Mutating a minibinder against a single-strand DNA-binding protein

The target was a single-strand DNA-binding protein from Mycoplasmatota.

Target sequence: MLNQTILVGKIIGNPVKEVLDNNKMKTRLTLEIKRGFKNPDTMQYDSDFVTVDLSEGITSTAYDHLKAGVTVGVKARICSVTKETDEGIIYVPEILGEKITFISASKQSETW

Starting binder sequence: GGKYMTLEELIKEAKEYAKNNPDEDIEYPFVSEDDLRVYAFNVDGEIVVIVVFDEDFSEEDLEEMKKQAVEYLKQ

Predicted complex (target, then binder):
């Protein structure tokens, strides 16, 4: 079976801790991920703003480094949350980050 | 005696090492107090540093993240 995605983007806002139904906590990030193609109406790259949940255990050493403006790479899986609606049960996709990295890129000629 | 480095110091050292060693991708030898591993890449005149908090990234994962980081820098 295969359920995997890799996201690279910039953290928007400060991370938020959330308490889950099972008394576990997750760190919730919002990532700005620019699309790989221009919007033909504006000639600019639009962004997707993607919410990613990181479990406490995965982020315990990384938490102090997760700040707005930081570029990260996330290896994640898509999971579901069950919601009850007037028309029955639906399954809403959510992104669960399993691993996170910090990414820094610069031109080779940059002076130190 | 070894000295623990901050994340920022470690990234700076890794970039300098990559600048001086353009033909190879390397796991950088210094480890911070947080037991971080640092990978440095020299890609088309860009230096990409990926800092990993855990052992679980494969070479394929790192390659994909390297590619995405370079694309992100171009934007």

All structures and binding outcomes here were predicted from modeled complexes rather than measured.

The first mutant, p.Asp34Glu, lengthened a binder loop residue that had no steady contact with the target. The modeled complex suggested that binding was essentially unchanged. Glu34 reached target Thr61, but this touch apparently added little, and the starting design remained the reference.

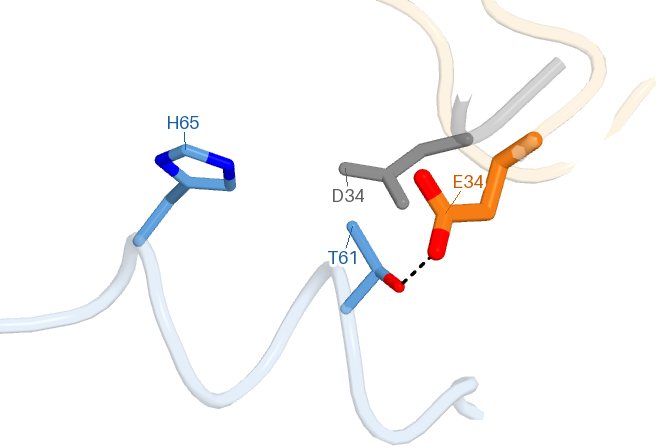
The p.Asp34Glu site with target Thr61 and His65, showing the old side chain in gray, the new one in orange and target residues in blue. Dashes in these pictures mark polar contacts in a single prediction; the text counts only contacts that most of the models share.

In p.Phe53Val, the binder gave up a loop ring that lay against target Thr61, Ala62, His65 and Phe102. The predicted interface became neither stronger nor weaker, and the reference stood. Val53 kept Phe102 and picked up target Ile100, so a smaller nonpolar group seemed able to compensate by packing differently.

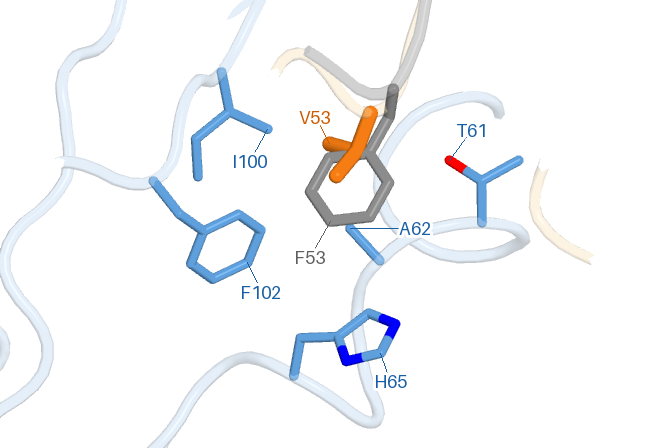
The p.Phe53Val site with target Thr61, Ala62, His65, Ile100 and Phe102.

The mutant p.Phe57Tyr/p.Ala69His altered binder Phe57, which rested on target Lys99, Ile100 and Thr101, and Ala69 in the second helix, which grazed target Val8, Ile103 and Ala105. Predicted affinity decreased, and the pair was dropped. No reliable pose emerged. A bulky, polar histidine may have crowded that nonpolar patch, although neither mutation was tested alone.

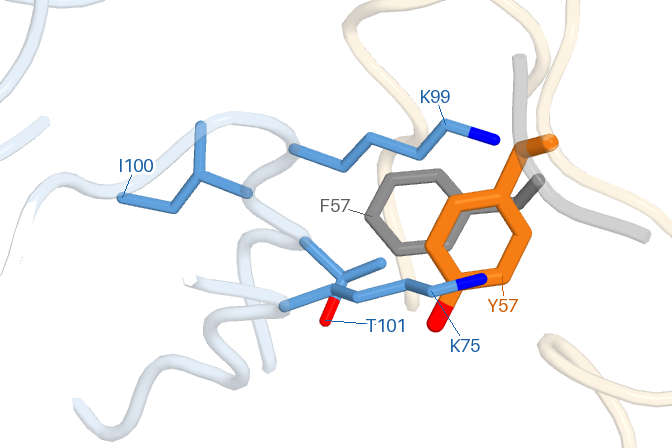
The p.Phe57Tyr site with target Lys99, Ile100 and Thr101.

Next came p.Ile11Phe/p.Phe57Tyr/p.Gln68Arg/p.Leu73Tyr. Binder Ile11 had only brushed target Ser104, while Phe57 touched Lys99 to Thr101, Gln68 touched Val8, and Leu73 touched Ala105 and Ser106. The model suggested much tighter binding, and this mutant became the reference. Phe11 now covered target Phe102 to Ser104, Tyr73 covered Ile103 to Ala105, Tyr57 retained Lys99 and Thr101, and Arg68 lay on Ile6. Broader aromatic coverage of that target strand plausibly outweighed the loss of hydrogen bonds to Ser106 and Lys99, though no mutation could be credited individually. The presence of Tyr57 here made His69 the likelier cause of the preceding loss.

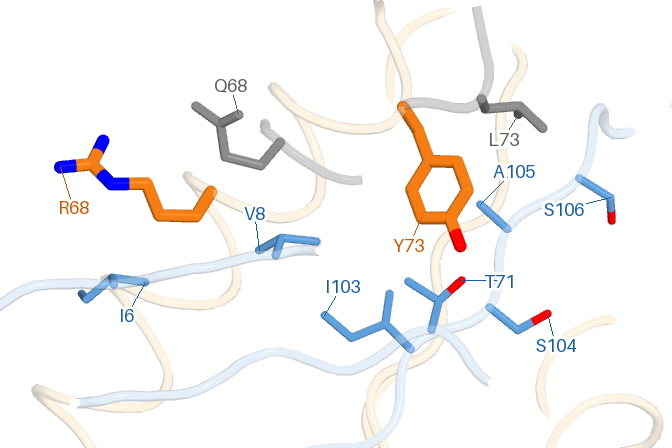
The p.Leu73Tyr and p.Gln68Arg sites with target Ile6, Val8 and Ile103 to Ser106.

In p.Leu7Phe/p.Lys15Arg/p.Tyr57Phe/p.Tyr72Lys, the outgoing binder residues were Leu7, on target His65 and Phe102; Lys15, hydrogen-bonded to Ser104; Tyr57, on Lys99 and Thr101; and Tyr72, on Val8, Gly9 and Thr71. The modeled interface became far weaker, and the set was discarded. Both phenylalanines kept their predecessors' partners, but Arg15 lost the Ser104 bond. Lys72 hydrogen-bonded to target Thr71 while placing a positive charge near target Lys10. Repulsion and lost ring packing may both have contributed.

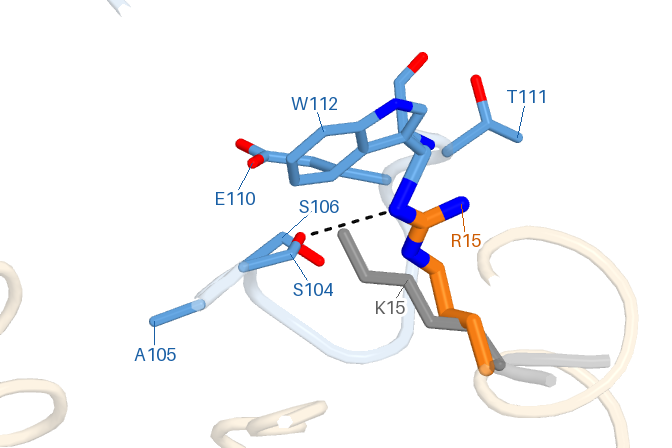
The p.Lys15Arg site with target Ser104, Ala105, Ser106 and Trp112.

The mutant p.Leu62Pro/p.Tyr73Leu changed two residues in the binder's second helix: Leu62, without steady target contact, and Tyr73, on target Ile103 to Ala105. Computed affinity fell, so the reference was kept. The pose shifted, Leu73 only skimmed target Ala105 and Lys107, and binder Met65 left target Ile6 and Gly73. Proline, which lacks the backbone hydrogen needed within a helix, could have been responsible, as could the missing ring.

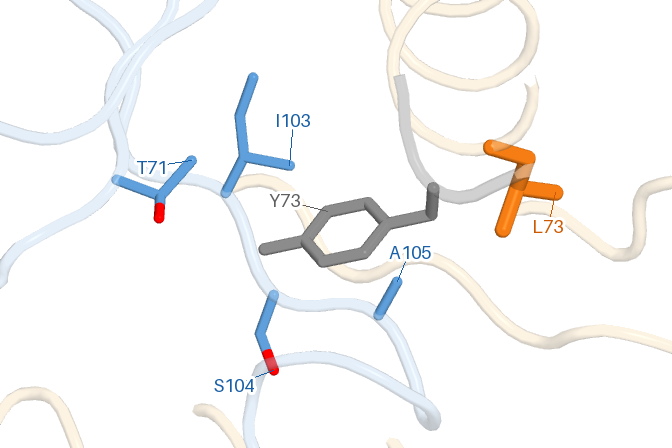
The p.Tyr73Leu site with target Thr71 and Ile103 to Ala105.

With p.Ile50Phe, a ring replaced a side chain on the binder's third strand that touched target Thr101. The modeled complex indicated tighter binding, and the mutation was carried forward. Phe50 spanned target Thr101 and Ile103, and binder Tyr57 gained a hydrogen bond to Thr101, although binder Leu7 and Phe53 lost some contacts. Alternate residues of a strand point the same way, so the ring probably helped by covering both at once.

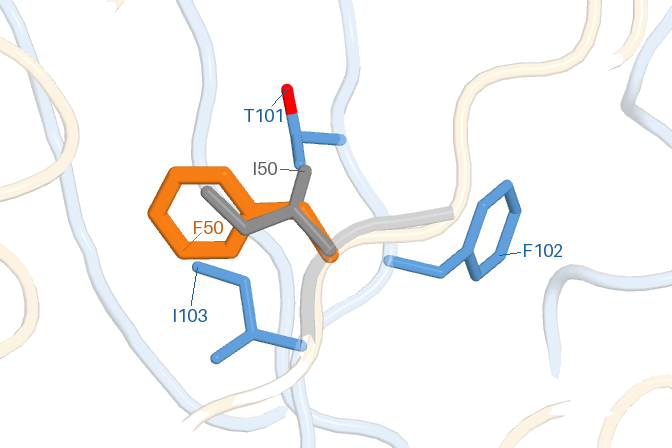
The p.Ile50Phe site with target Thr101, Phe102 and Ile103.

The mutant p.Phe11Gln/p.Lys19His/p.Gly45Ser/p.Ile47Thr involved binder Phe11, on target Phe102 to Ser104; Lys19, with no steady partner; Gly45, just reaching Ser106 and Lys107; and Ile47, whose backbone bonded to that of Ser106. The predicted interface weakened greatly, and none was retained. The complex could not be modeled with confidence. Making positions 11 and 47 polar may have undermined the packing around the paired strands.

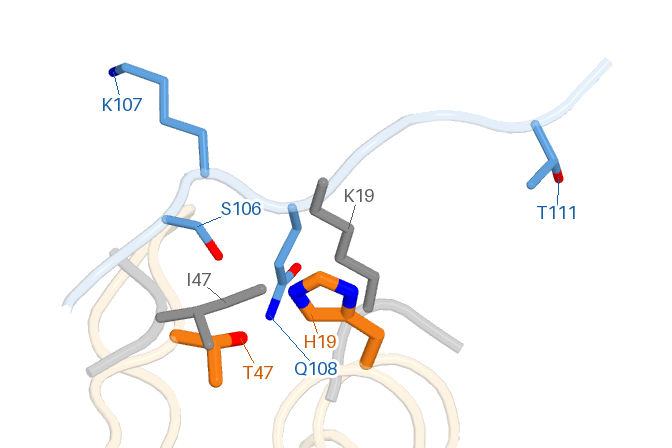
The p.Ile47Thr and p.Lys19His sites with target Ser106, Lys107, Gln108 and Thr111.

In p.Glu64Val, the residue replaced sat in the binder's second helix against target Ile6. Predicted affinity dropped sharply, leaving the reference unchanged. Val64 still touched Ile6, while binder Tyr73 lost target Ile103 and small contacts appeared elsewhere. These changes hardly explained so large an effect, though valine's branched side chain generally suits helices poorly.

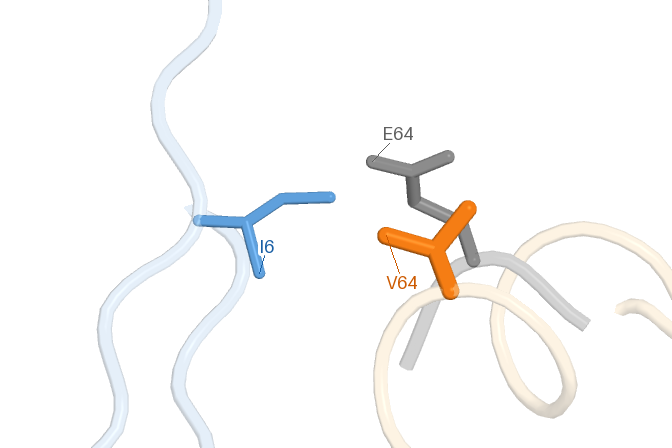
The p.Glu64Val site with target Ile6.

The mutant p.Tyr4Leu/p.Phe11His/p.Val43Asn/p.Glu55Gly replaced binder Tyr4, hydrogen-bonded to target His65; Phe11, on Phe102 to Ser104; Val43, without steady target contact; and Glu55, at the fringe of Lys99. The model pointed to much looser binding, and the mutant was set aside. It yielded no dependable pose. Leucine could not supply the tyrosine's hydrogen bond, and histidine was a more polar ring than phenylalanine, but the causes could not be separated.

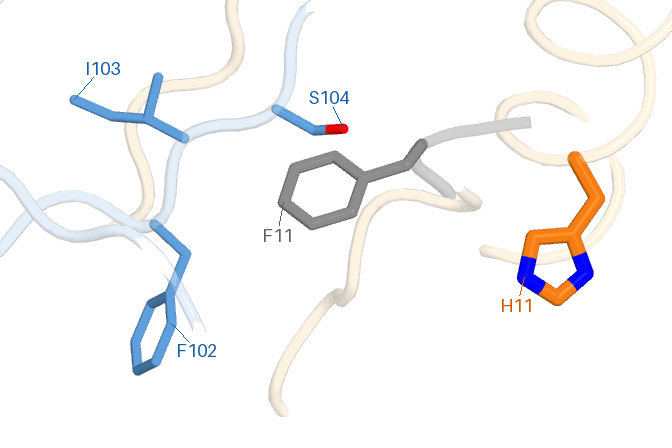
The p.Phe11His site, laid onto the reference pose, with target Phe102, Ile103 and Ser104.

The mutation p.Val49Thr swapped a methyl for a hydroxyl in the binder's third strand, where Val49 made backbone hydrogen bonds with target Ser104. The computed interface became much weaker, and valine stayed. No convincing pose was found. Since threonine has nearly the same shape and the same backbone, the likely problem was polarity, perhaps a hydroxyl buried without a partner.

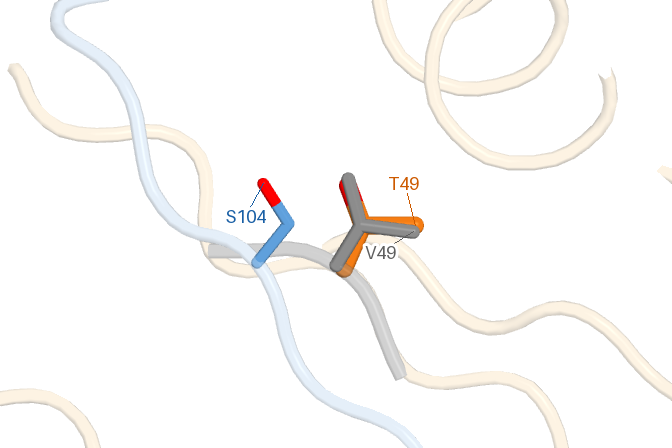
The p.Val49Thr site with target Ser104.

In p.Phe11Met/p.Lys15Gln/p.Glu46His/p.Asp56Gln, binder Phe11 had covered target Phe102 to Ser104, Lys15 had touched Ser106, Glu46 had touched Lys107, and Asp56 had grazed Lys99. Predicted affinity decreased greatly, and the reference held. Yet Met11 kept the same partners, Gln15 hydrogen-bonded to target Ser104 and Ser106, and His46 touched Ser106 and Lys107. Binder Tyr73 lost target Ile103, but the contacts offered no clear explanation. Flexible methionine may have filled the site less well than a ring.

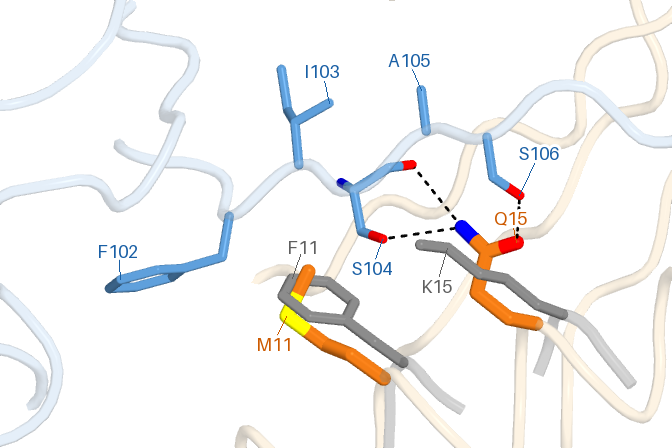
The p.Phe11Met and p.Lys15Gln sites with target Phe102 to Ser106.

The mutant p.Phe11Leu/p.Ile47Tyr/p.Asp54Glu/p.Asp56Glu again altered binder Phe11, on target Phe102 to Ser104, along with Ile47, backbone-paired with Ser106; Asp54, salt-bridged to Lys99; and Asp56, marginally touching Lys99. Modeling suggested far looser binding, and the set was not kept. The pose was uncertain. Both acidic positions kept their charge, so a smaller residue at 11 or a bulkier one at 47 seemed the likelier cause.

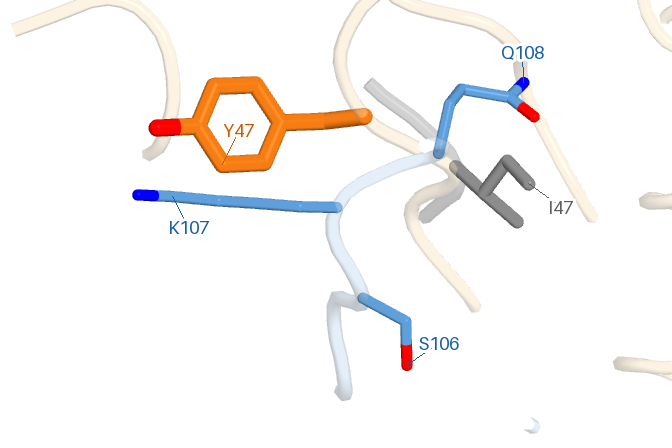
The p.Ile47Tyr site with target Ser106, Lys107 and Gln108.

In p.Leu7Gly/p.Ile47Val/p.Phe50Tyr/p.Phe53Tyr, the original binder residues were Leu7, on target Phe102; Ile47, paired with Ser106; Phe50, on Thr101 and Ile103; and Phe53, on His65 and Phe102. The interface was predicted to be far weaker, and the reference remained. No trustworthy pose resulted. Glycine removed a packing side chain and may have loosened the first helix, while the tyrosines brought hydroxyls to sites that might not accommodate them.

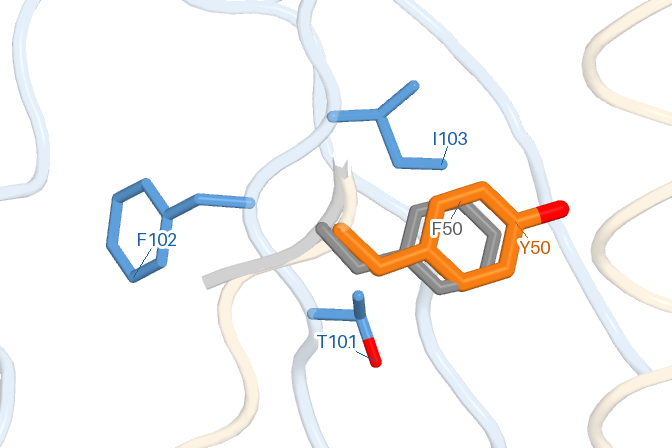
The p.Phe50Tyr site with target Thr101, Phe102 and Ile103.

The mutant p.Val31Tyr/p.Val48Tyr enlarged two binder strand residues: Val31, with no steady target contact, and Val48, in faint contact with target Ile103 to Ala105. Computed affinity increased, and this became the reference. Tyr48 settled on target Ala105, and binder Leu7 and Phe53 regained contacts with the target helix spanning Thr61 to His65. Tyr31 had no steady target partner, making Tyr48 the more obvious contributor, though an indirect effect remained possible.

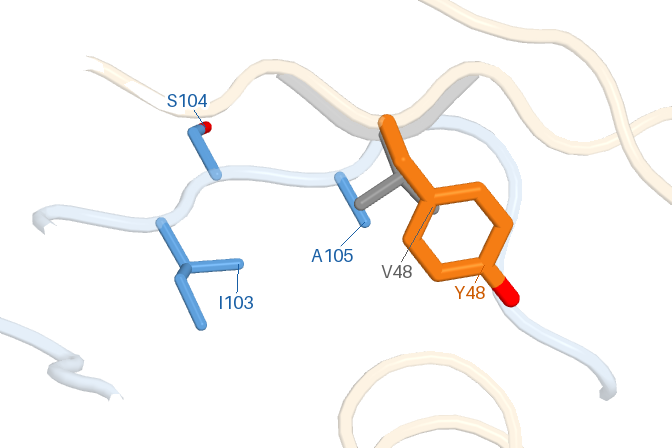
The p.Val48Tyr site with target Ile103, Ser104 and Ala105.

In p.Ile47Phe/p.Phe50Ile, binder Ile47 had paired with the backbone of target Ser106, and Phe50 had bridged target Thr101 and Ile103. The modeled complex suggested looser binding, and neither mutation was adopted. Phe47 preserved the pairing, but Ile50 reached only Thr101, and binder Tyr57 lost its hydrogen bond to that residue. This mirrored the earlier gain from p.Ile50Phe, implicating position 50 without clearing Phe47.

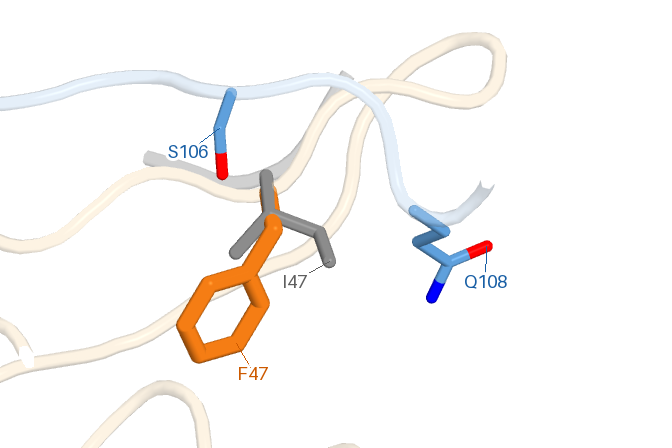
The p.Ile47Phe site with target Ser106 and Gln108.

The mutation p.Glu46His, now alone, changed a residue in the binder's third strand that touched target Lys107. The predicted interface was about as strong as before, and glutamate was kept. His46 touched target Ser106 and Lys107. A negative charge appeared unnecessary here, which suggested that His46 had not driven the loss when it accompanied Met11, Gln15 and Gln56.

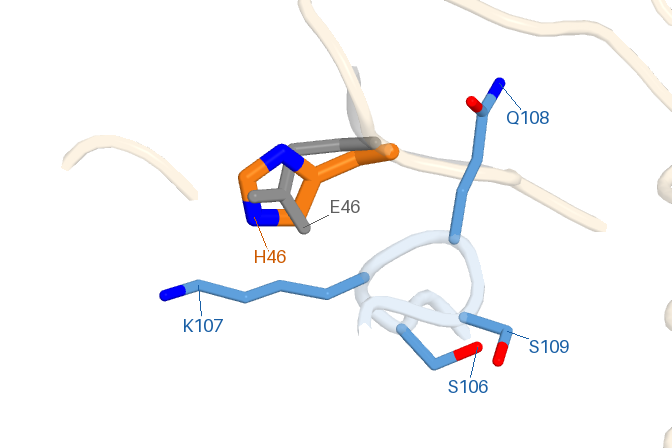
The p.Glu46His site with target Ser106 to Ser109.

The mutant p.Phe50Trp/p.Phe53Glu/p.Glu55Asp/p.Ala69Val changed binder Phe50, on target Thr101 and Ile103; Phe53, on Thr61, Ala62, His65 and Phe102; Glu55, hydrogen-bonded through its backbone to Lys99; and Ala69, on Ile103. Predicted affinity fell steeply, and the mutant was dropped. Its pose could not be established. Glu53 put a charge where nonpolar valine had been tolerated, and Trp50 and Val69 may have competed for room over target Ile103.

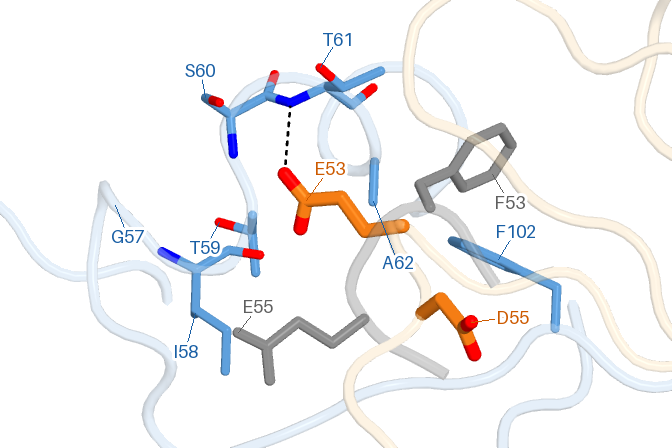
The p.Phe53Glu and p.Glu55Asp sites with target Thr59, Thr61, Ala62 and Phe102.

The best design overall carried p.Ile11Phe/p.Val31Tyr/p.Val48Tyr/p.Ile50Phe/p.Phe57Tyr/p.Gln68Arg/p.Leu73Tyr. It was predicted to bind far better than the starting design, with a confidently modeled interface.

Final binder sequence: GGKYMTLEELFKEAKEYAKNNPDEDIEYPFYSEDDLRVYAFNVDGEIYVFVVFDEDYSEEDLEEMKKRAVEYYKQ

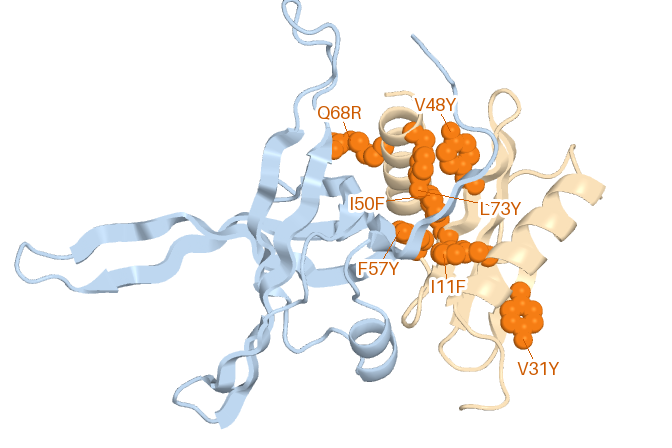
The whole final complex, with the target in pale blue, the binder in pale orange and side chains that differ from the start as orange spheres.

The predictions favored a binder that paired with the target's strand and covered it with nonpolar side chains. The backbones of binder Ile47, Val49 and Val51 bonded to target Ser106, Ser104 and Phe102. Around this pairing, the best single-mutation evidence supported phenylalanine at binder position 50, across target Thr101 and Ile103. Phe11, Tyr48 and Tyr73 extended the aromatic cover from target Phe102 to Ala105, although each arrived with other mutations. Binder Leu7 and a nonpolar residue at 53 met target Phe102, while Lys15 and Tyr57 supplied hydrogen bonds to target Ser104, Ser106 and Thr101. Along the binder's second helix, Asp61 formed a salt bridge with target Lys75, Glu64, Met65 and Arg68 rested on target Ile6, and Tyr72 lay on target Val8, Gly9 and Thr71. Binder positions 34 and 46 tolerated the substitutions tried alone.

The predictions most clearly disfavored threonine at binder position 49 and valine at 64. Evidence from combined mutants also argued against replacing Phe11, enlarging Ala69, putting a charge at 53, introducing proline into the second helix, or placing a positive residue at 72 beside target Lys10.